# Side-chain replacements in a nanobody against a YnfU family protein

How does a binder cover a surface that is partly oily, partly charged and partly bare backbone? This site on a YnfU family zinc-binding protein from the Brucella/Ochrobactrum group poses that problem. A helix mixes nonpolar residues with arginine and lysine, while nearby strands and loops offer peptide groups that need hydrogen-bond partners once water is displaced.

Target sequence: MFEKQIIGVTCPKCGSQIEQTIAWLKSNDKVICPGCGTDFTINSERLSAGLKKAEEAFSKLRKSREL

The binder is a 126-residue nanobody with this starting sequence: EVQLVESGGGLVQPGGSLRLSCAASGRGYTILFMAWYRQAPGKGRELVAGILLFGITAYADSVKGRFTISRDNAKNTLYLQMNSLRPEDTAVYYCVADAVDLVKIPGDDDDRFDYWGQGTLVTVSS

Backbone model:
Amino acid sequence: MFEKQIIGVTCPKCGSQIEQTIAWLKSNDKVICPGCGTDFTINSERLSAGLKKAEEAFSKLRKSREL
Amino acid sequence: EVQLVESGGGLVQPGGSLRLSCAASGRGYTILFMAWYRQAPGKGRELVAGILLFGITAYADSVKGRFTISRDNAKNTLYLQMNSLRPEDTAVYYCVADAVDLVKIPGDDDDRFDYWGQGTLVTVSS
């Protein structure tokens, strides 16, 4: 549901926001921060689990047919 | 860890308005979804309004047209504007964030997903 959406990932060293699609983050586990050059690993399993919880909550509200 | 602090509850007459605020703090977490839940005395928790990371909002039928959820990304603060309040809106209102730590840091094993505030009481009574 969210794979084409862009989310920001906060660099653990400098705090810069790195914007990438959810699909990219699920298929790529290494990110290099453009602000400070540090590389870090994406926890794609945590991303997938969190999105599932968000999708469940959103589905409950969508039963109200509000867009 | 993400901390959520609600404010803005109180006593208001029917037809009145209140604005609830929820300040979120914490580093290294990505907030995927934020919401307001409420629990009236003797009832279960009810999802009232939600806002996705991408700004899409949704509302329960019972509050549609009266409540507005919004988020100030610069202040990392969630709001619920409540208008035309009714006695049946009386409840403890909870701010909730679905947040994940997307960055893997060796030795950091925080597994928490759902973060809840302590709640703020809204009483609508004559």

All structures and binding outcomes here come from computation, not experiment. Each design is compared with the parent sequence, the best one so far, and its replacements are carried forward only if it ranks higher.

## F54S and F113D

Is the F54S/F113D variant a weaker or stronger partner for the target?

Prediction: Apparently neither. In CDR2, Phe54 lies against target Phe2, Gln5, Ile7 and Ile22, whereas serine only grazes Gln5. In CDR3, Asp113 gives up the ring's contacts with target Arg46, Ala49 and Gly50 but forms a salt bridge with Lys53. That bridge, and a new contact between binder Thr30 and target Ile7, may offset the lost packing.

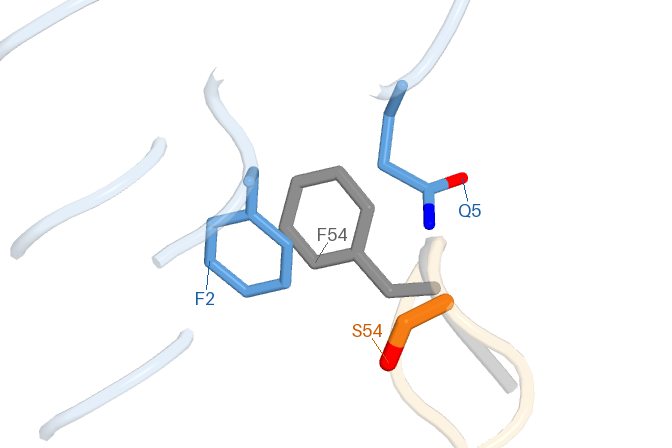
F54S, with the old binder laid onto the new pose, the old side chain gray, the new one orange, and target Phe2 and Gln5 blue. Dashes in these pictures mark polar contacts in a single prediction; only those that persist from model to model count as bonds in the text.

## R112K

What happens to binding in the R112K variant?

Prediction: It likely stays put. Binder Arg112 hydrogen-bonds through its backbone to target Arg46. Lysine keeps the charge but makes no lasting contact, suggesting that this bond contributes little.

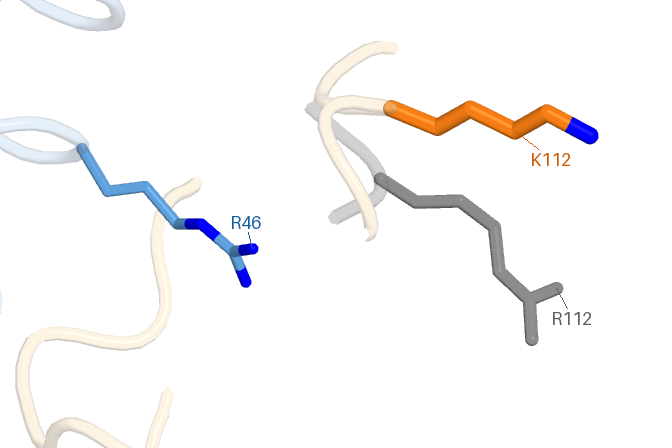
R112K beside target Arg46.

## T57M and D110E

Is the T57M/D110E variant a poorer binder than the parent sequence?

Prediction: No, it is modelled as equivalent. Binder Met57 brushes target Phe58, where threonine has no stable contact, and Glu110 keeps the backbone hydrogen bond to target Arg46. Binder Leu52 gains contact with target Ala54, while Asp111 loses its salt bridge to target Arg46 and Phe113 leaves target Ala49.

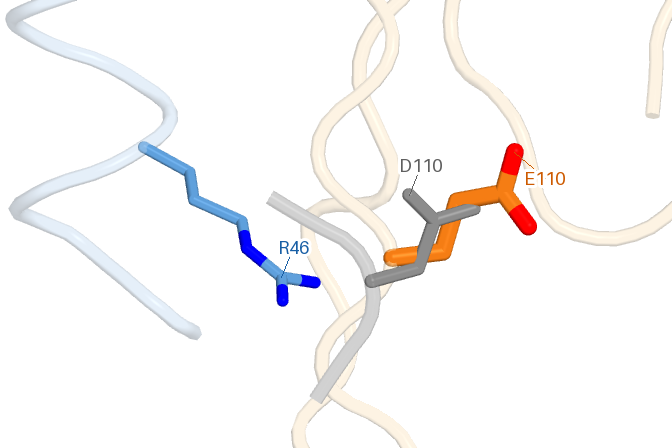
D110E beside target Arg46.

## D101E and D110E

Would D101E with D110E strengthen the binder's grip?

Prediction: No, computed binding stays roughly where it is. Both acids grow by one carbon, yet each only skims target Arg46. That arginine loses its hydrogen bond to binder position 110 and its salt bridge to Asp111, apparently at little net cost.

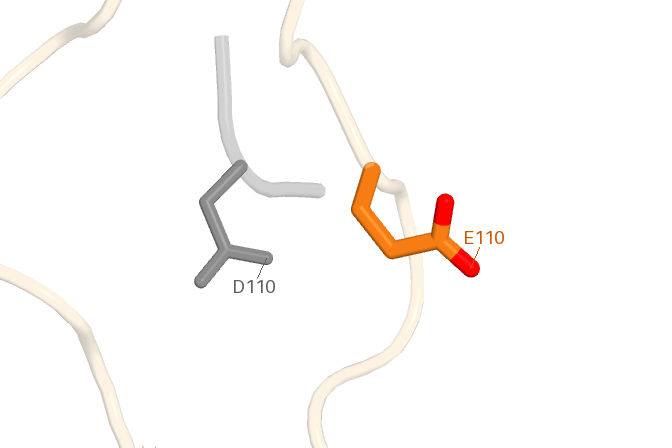
D110E, with the old binder laid onto the new pose and no target residue near enough to draw.

## D98R

Is the interaction likely to be reinforced by D98R?

Prediction: No, it is likely left as is. Binder Asp98 rests against target Lys53 and hydrogen-bonds to the backbone of Ala54. Arginine contacts target Gly50 and Lys53, bringing two positive charges together, and binder Asp111 loses its salt bridge. The new packing may compensate for the poorer electrostatics.

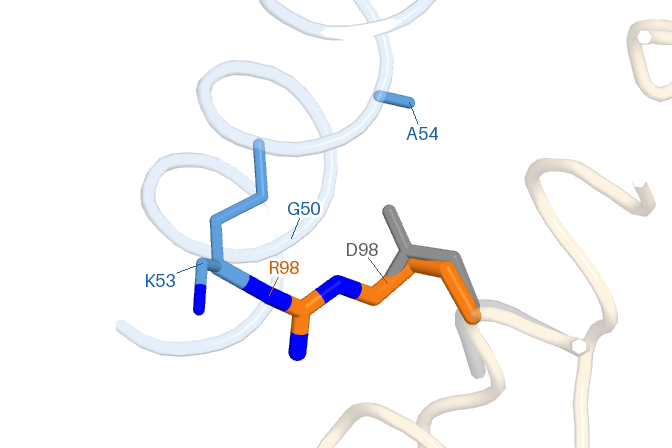
D98R with target Gly50, Lys53 and Ala54.

## L52F and D114G

Do L52F and D114G make a weaker or stronger partner?

Prediction: Neither, it appears. Binder position 52 trades target Phe2 for Ala54 while keeping Phe58, and binder Thr30 reaches target Ile7. Gly114 forfeits a salt bridge with target Lys53, so that bridge is probably either minor or offset by the other changes.

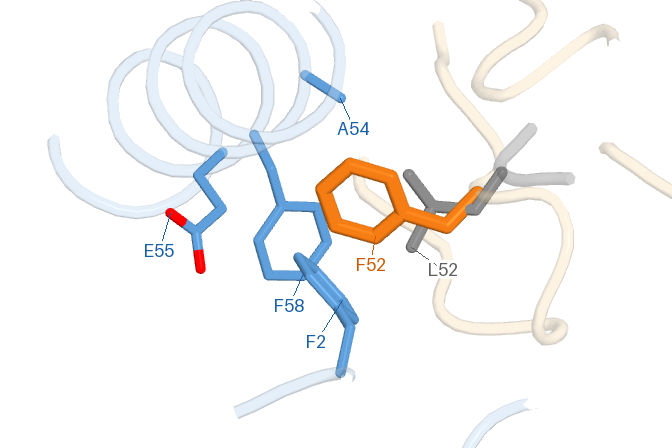
L52F among target Phe2, Ala54, Glu55 and Phe58.

## L32I and D110K

What happens to binding with L32I and D110K?

Prediction: It likely holds steady. In CDR1, isoleucine covers target Gly50 and Leu51 as leucine does. Binder position 110 bonds to target Arg46 through its backbone, which may explain why charge reversal is tolerated. Binder Asp111 loses its salt bridge, while target Arg65 gains a contact with binder Asp61 and a like-charged neighbour in binder Lys64.

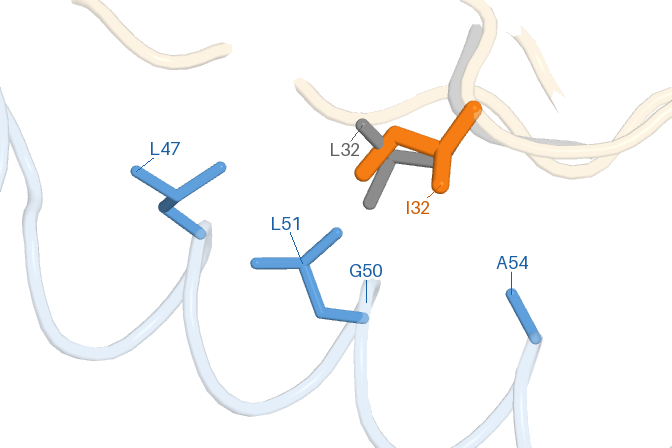
L32I with target Leu47, Gly50, Leu51 and Ala54.

## I56W

Is the I56W variant a poorer binder than the parent sequence?

Prediction: No, an equivalent binder is expected. Binder Ile56 touches target Phe58, and the larger tryptophan reaches Phe2 as well. The added aromatic contact brings no evident benefit.

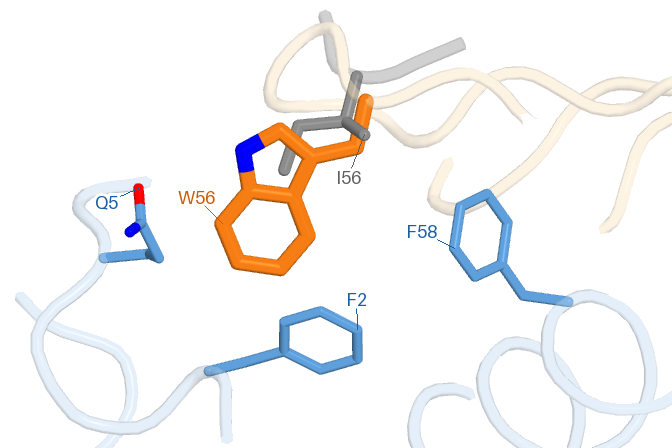
I56W near target Phe2, Gln5 and Phe58.

## R27Q and R112K

Would R27Q with R112K tighten the grip on the target?

Prediction: No, the modelled grip is about the same. Binder position 27 loses a glancing contact with target Gly15, and position 112 again loses its bond to target Arg46. Neither binder arginine seems essential.

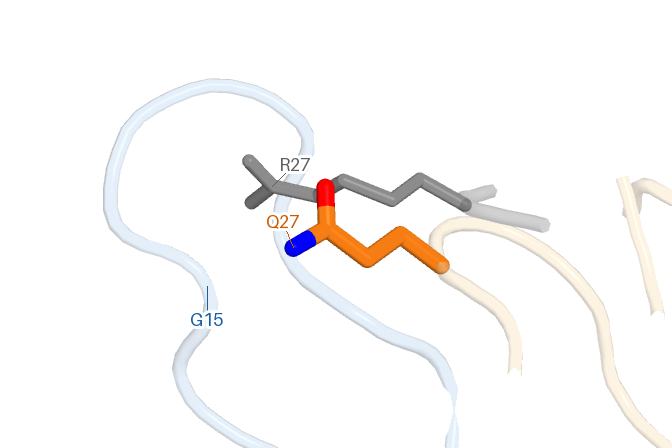
R27Q near target Gly15.

## L53I and A58G

Are L53I and A58G likely to reinforce the interaction?

Prediction: Yes, it is likely reinforced. Binder position 53 stays against target Ile7. Binder Ala58 rests on target Leu61, whereas glycine lightly touches Phe58, Leu61, Arg62 and Ser64. Removing the methyl group may let this target segment approach the CDR2 backbone, though neither replacement is tested alone. Both enter the parent sequence.

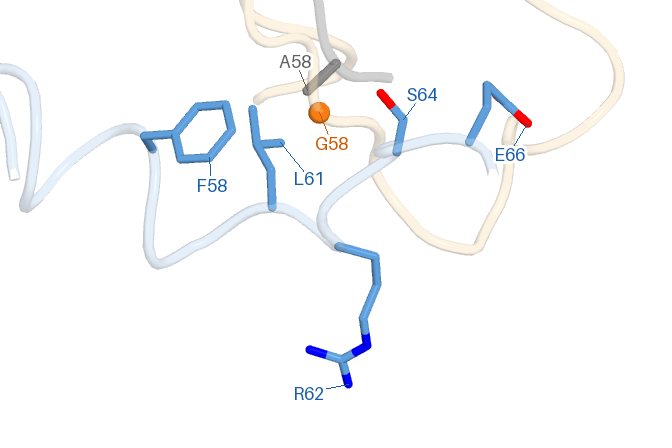
A58G with target Phe58, Leu61, Arg62 and Ser64.

## L32I and D109Y

Is the L32I/D109Y variant a weaker or stronger partner?

Prediction: Apparently neither. Binder Ile32 keeps target Leu51 but loses Gly50, and Tyr109 lacks aspartate's faint contact with target Arg46. Binder Thr30 also loses a hydrogen bond to the backbone of target Gly8, and Val100 parts from target Arg46. The contacts do not explain why these losses are tolerated.

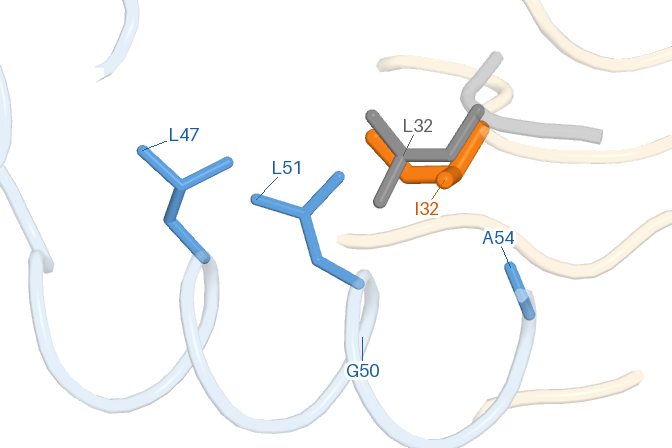
L32I beside target Leu47, Gly50, Leu51 and Ala54.

## L102G

What happens to binding in the L102G variant?

Prediction: It likely drops sharply. Binder Leu102 nestles against target Val9 and Leu47 and pairs backbone to backbone with Asn43. The glycine design cannot be placed reliably on the target, so its contacts are unknown. Glycine plausibly both removes a hydrophobic anchor and loosens the backbone needed for pairing. The parent sequence keeps leucine.

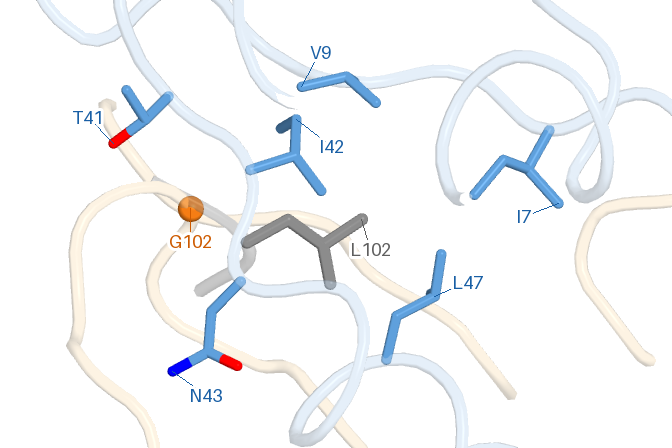
The L102G site with target Val9, Thr41, Asn43 and Leu47.

## T57R

Is the T57R variant a poorer binder than the parent sequence?

Prediction: No, it is computed to be equivalent. In the current parent sequence, Thr57 shares a backbone-to-backbone hydrogen bond with target Ser64. Arginine preserves it, presumably because the bond needs no particular side chain. Binder Phe113 loses contact with target Ala49 without apparent cost.

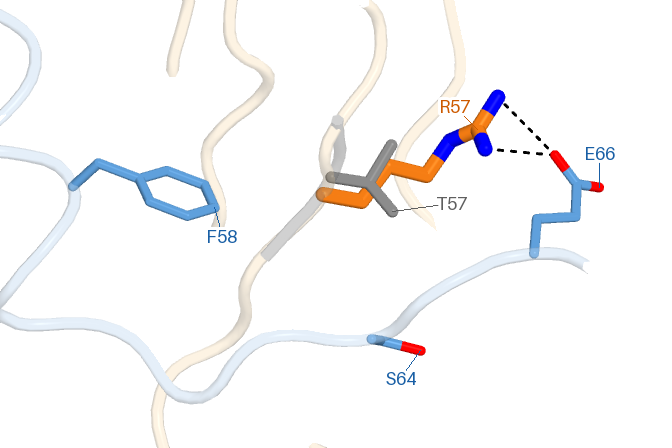
T57R near target Phe58, Ser64 and Glu66.

## F54T

Would F54T strengthen the binder's grip?

Prediction: Yes, predicted binding strengthens. Threonine retains target Phe2 and Gln5 but gives up Ile7 and Ile22. Binder Ile53 gains target Phe2, while Leu102 loses target Val9. A smaller residue may let CDR2 settle more comfortably. Serine brings no gain earlier, but that design also carries F113D. Thr54 joins the parent sequence.

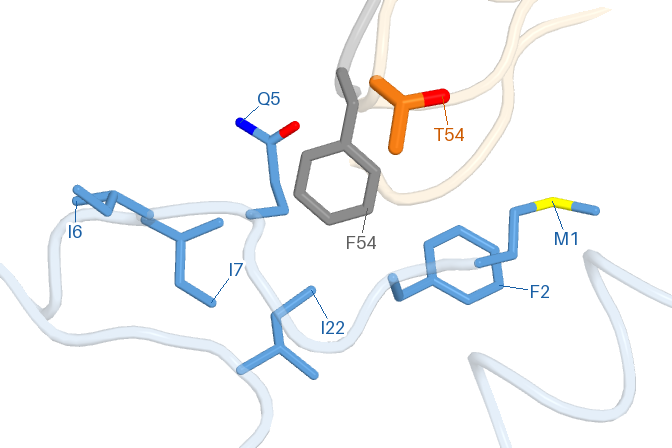
F54T among target Phe2, Gln5, Ile7 and Ile22.

## F33M

Is the interaction likely to be reinforced by F33M?

Prediction: No, it is likely unchanged. Methionine covers target Ala54, Ala57 and Phe58 just as binder Phe33 does, and binder Leu102 regains target Val9. Nonpolar bulk seems sufficient here, with or without a ring.

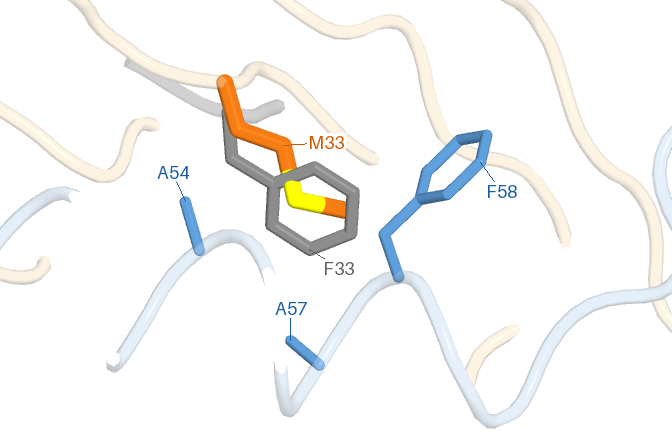
F33M against target Ala54, Ala57 and Phe58.

## D98L

Is the D98L variant a weaker or stronger partner?

Prediction: Stronger, it appears. In this parent sequence, Asp98 forms a salt bridge with target Lys53, whereas leucine lies against Lys53 and Ala54. Lysine's hydrocarbon stem and alanine's methyl group may suit a nonpolar neighbour, which avoids the cost of stripping water from a charge. That also fits arginine's lack of benefit. Leu98 is carried forward.

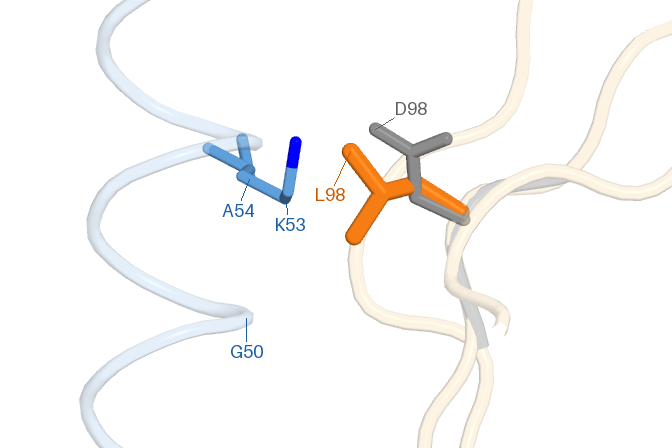
D98L with target Gly50, Lys53 and Ala54.

## Y59L and D101F

What happens to binding with Y59L and D101F?

Prediction: It likely goes up. Binder Leu59 keeps the backbone pairing with target Arg62 but loses tyrosine's contact with Ser64. Binder Phe101 gives up aspartate's salt bridge with target Arg46 and only grazes Asn43 and Arg46. These contacts do not explain the gain, and neither replacement can be credited alone. Both pass into the parent sequence.

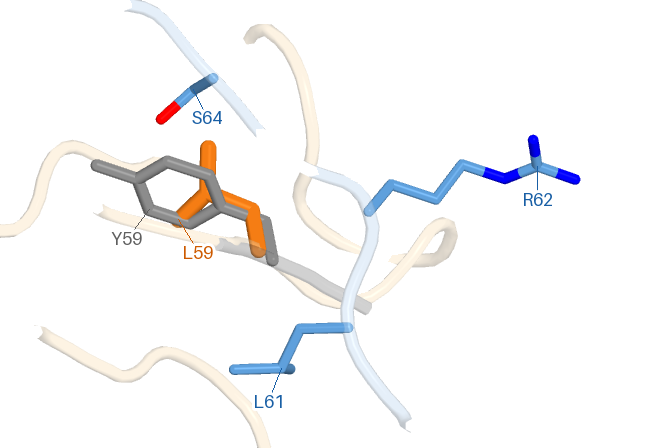
Y59L beside target Leu61, Arg62 and Ser64.

## F33M and D111W

Is the F33M/D111W variant a poorer binder than the parent sequence?

Prediction: No, it is expected to be equivalent. Binder Met33 again preserves phenylalanine's contacts. Trp111 spreads over target Glu45, Arg46 and Ala49, where aspartate only skims Arg46, and binder Asp108 gains a salt bridge to that arginine. Losses may cancel these gains: binder Leu52, Leu98 and Arg112 part from target Ala54, Lys53 and Arg46, respectively.

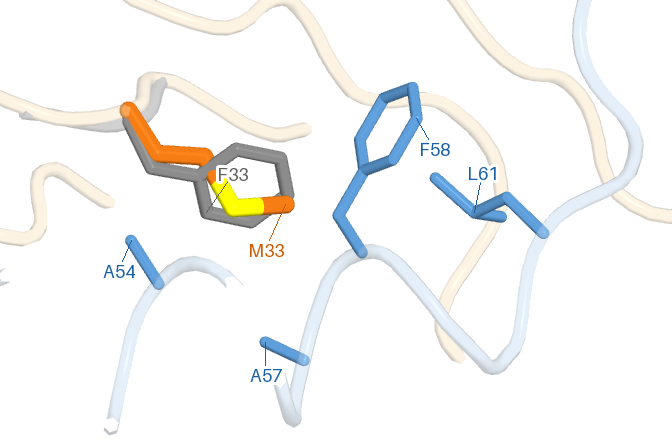
F33M with target Ala54, Ala57, Phe58 and Leu61.

## The resulting sequence

The best design overall carries L53I, F54T, A58G, Y59L, D98L and D101F. It is predicted to bind far better than the starting sequence, and its interface is modelled with confidence.

Final sequence: EVQLVESGGGLVQPGGSLRLSCAASGRGYTILFMAWYRQAPGKGRELVAGILITGITGLADSVKGRFTISRDNAKNTLYLQMNSLRPEDTAVYYCVALAVFLVKIPGDDDDRFDYWGQGTLVTVSS

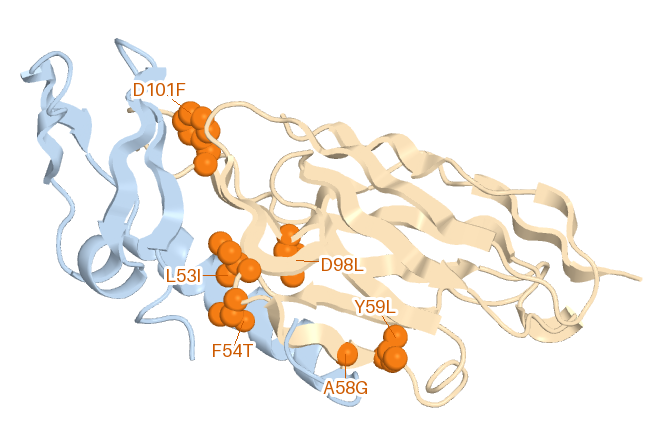
The whole final complex, with the target pale blue, the binder pale orange and side chains that differ from the start as orange spheres.

## What this target wants from a binder

The predictions favor nonpolar coverage of the target helix from Gly50 to Phe58, supplied by binder Leu32, Phe33, Leu52, Ile56, Leu98 and Phe113. Position 33 accepts methionine, and position 98 does better with leucine than with aspartate. Nearby, binder Leu47 covers target Leu61.

They also favor backbone pairing on both sides of that helix. Binder Leu102 and Lys104 pair with target Asn43 and Thr41, with Val103 against target Pro12 and Phe40, while binder positions 57 and 59 pair with target Ser64 and Arg62. The preferred combination includes a compact threonine at binder position 54, Ile53 together with Gly58, and Leu59 together with Phe101.

The clearest thing to avoid is glycine in place of binder Leu102. Adding tryptophan at position 56 or 111, or rearranging charges around target Arg46, brings no predicted gain in these designs. Close nonpolar fit and backbone hydrogen bonds appear to matter more than extra bulk or salt bridges.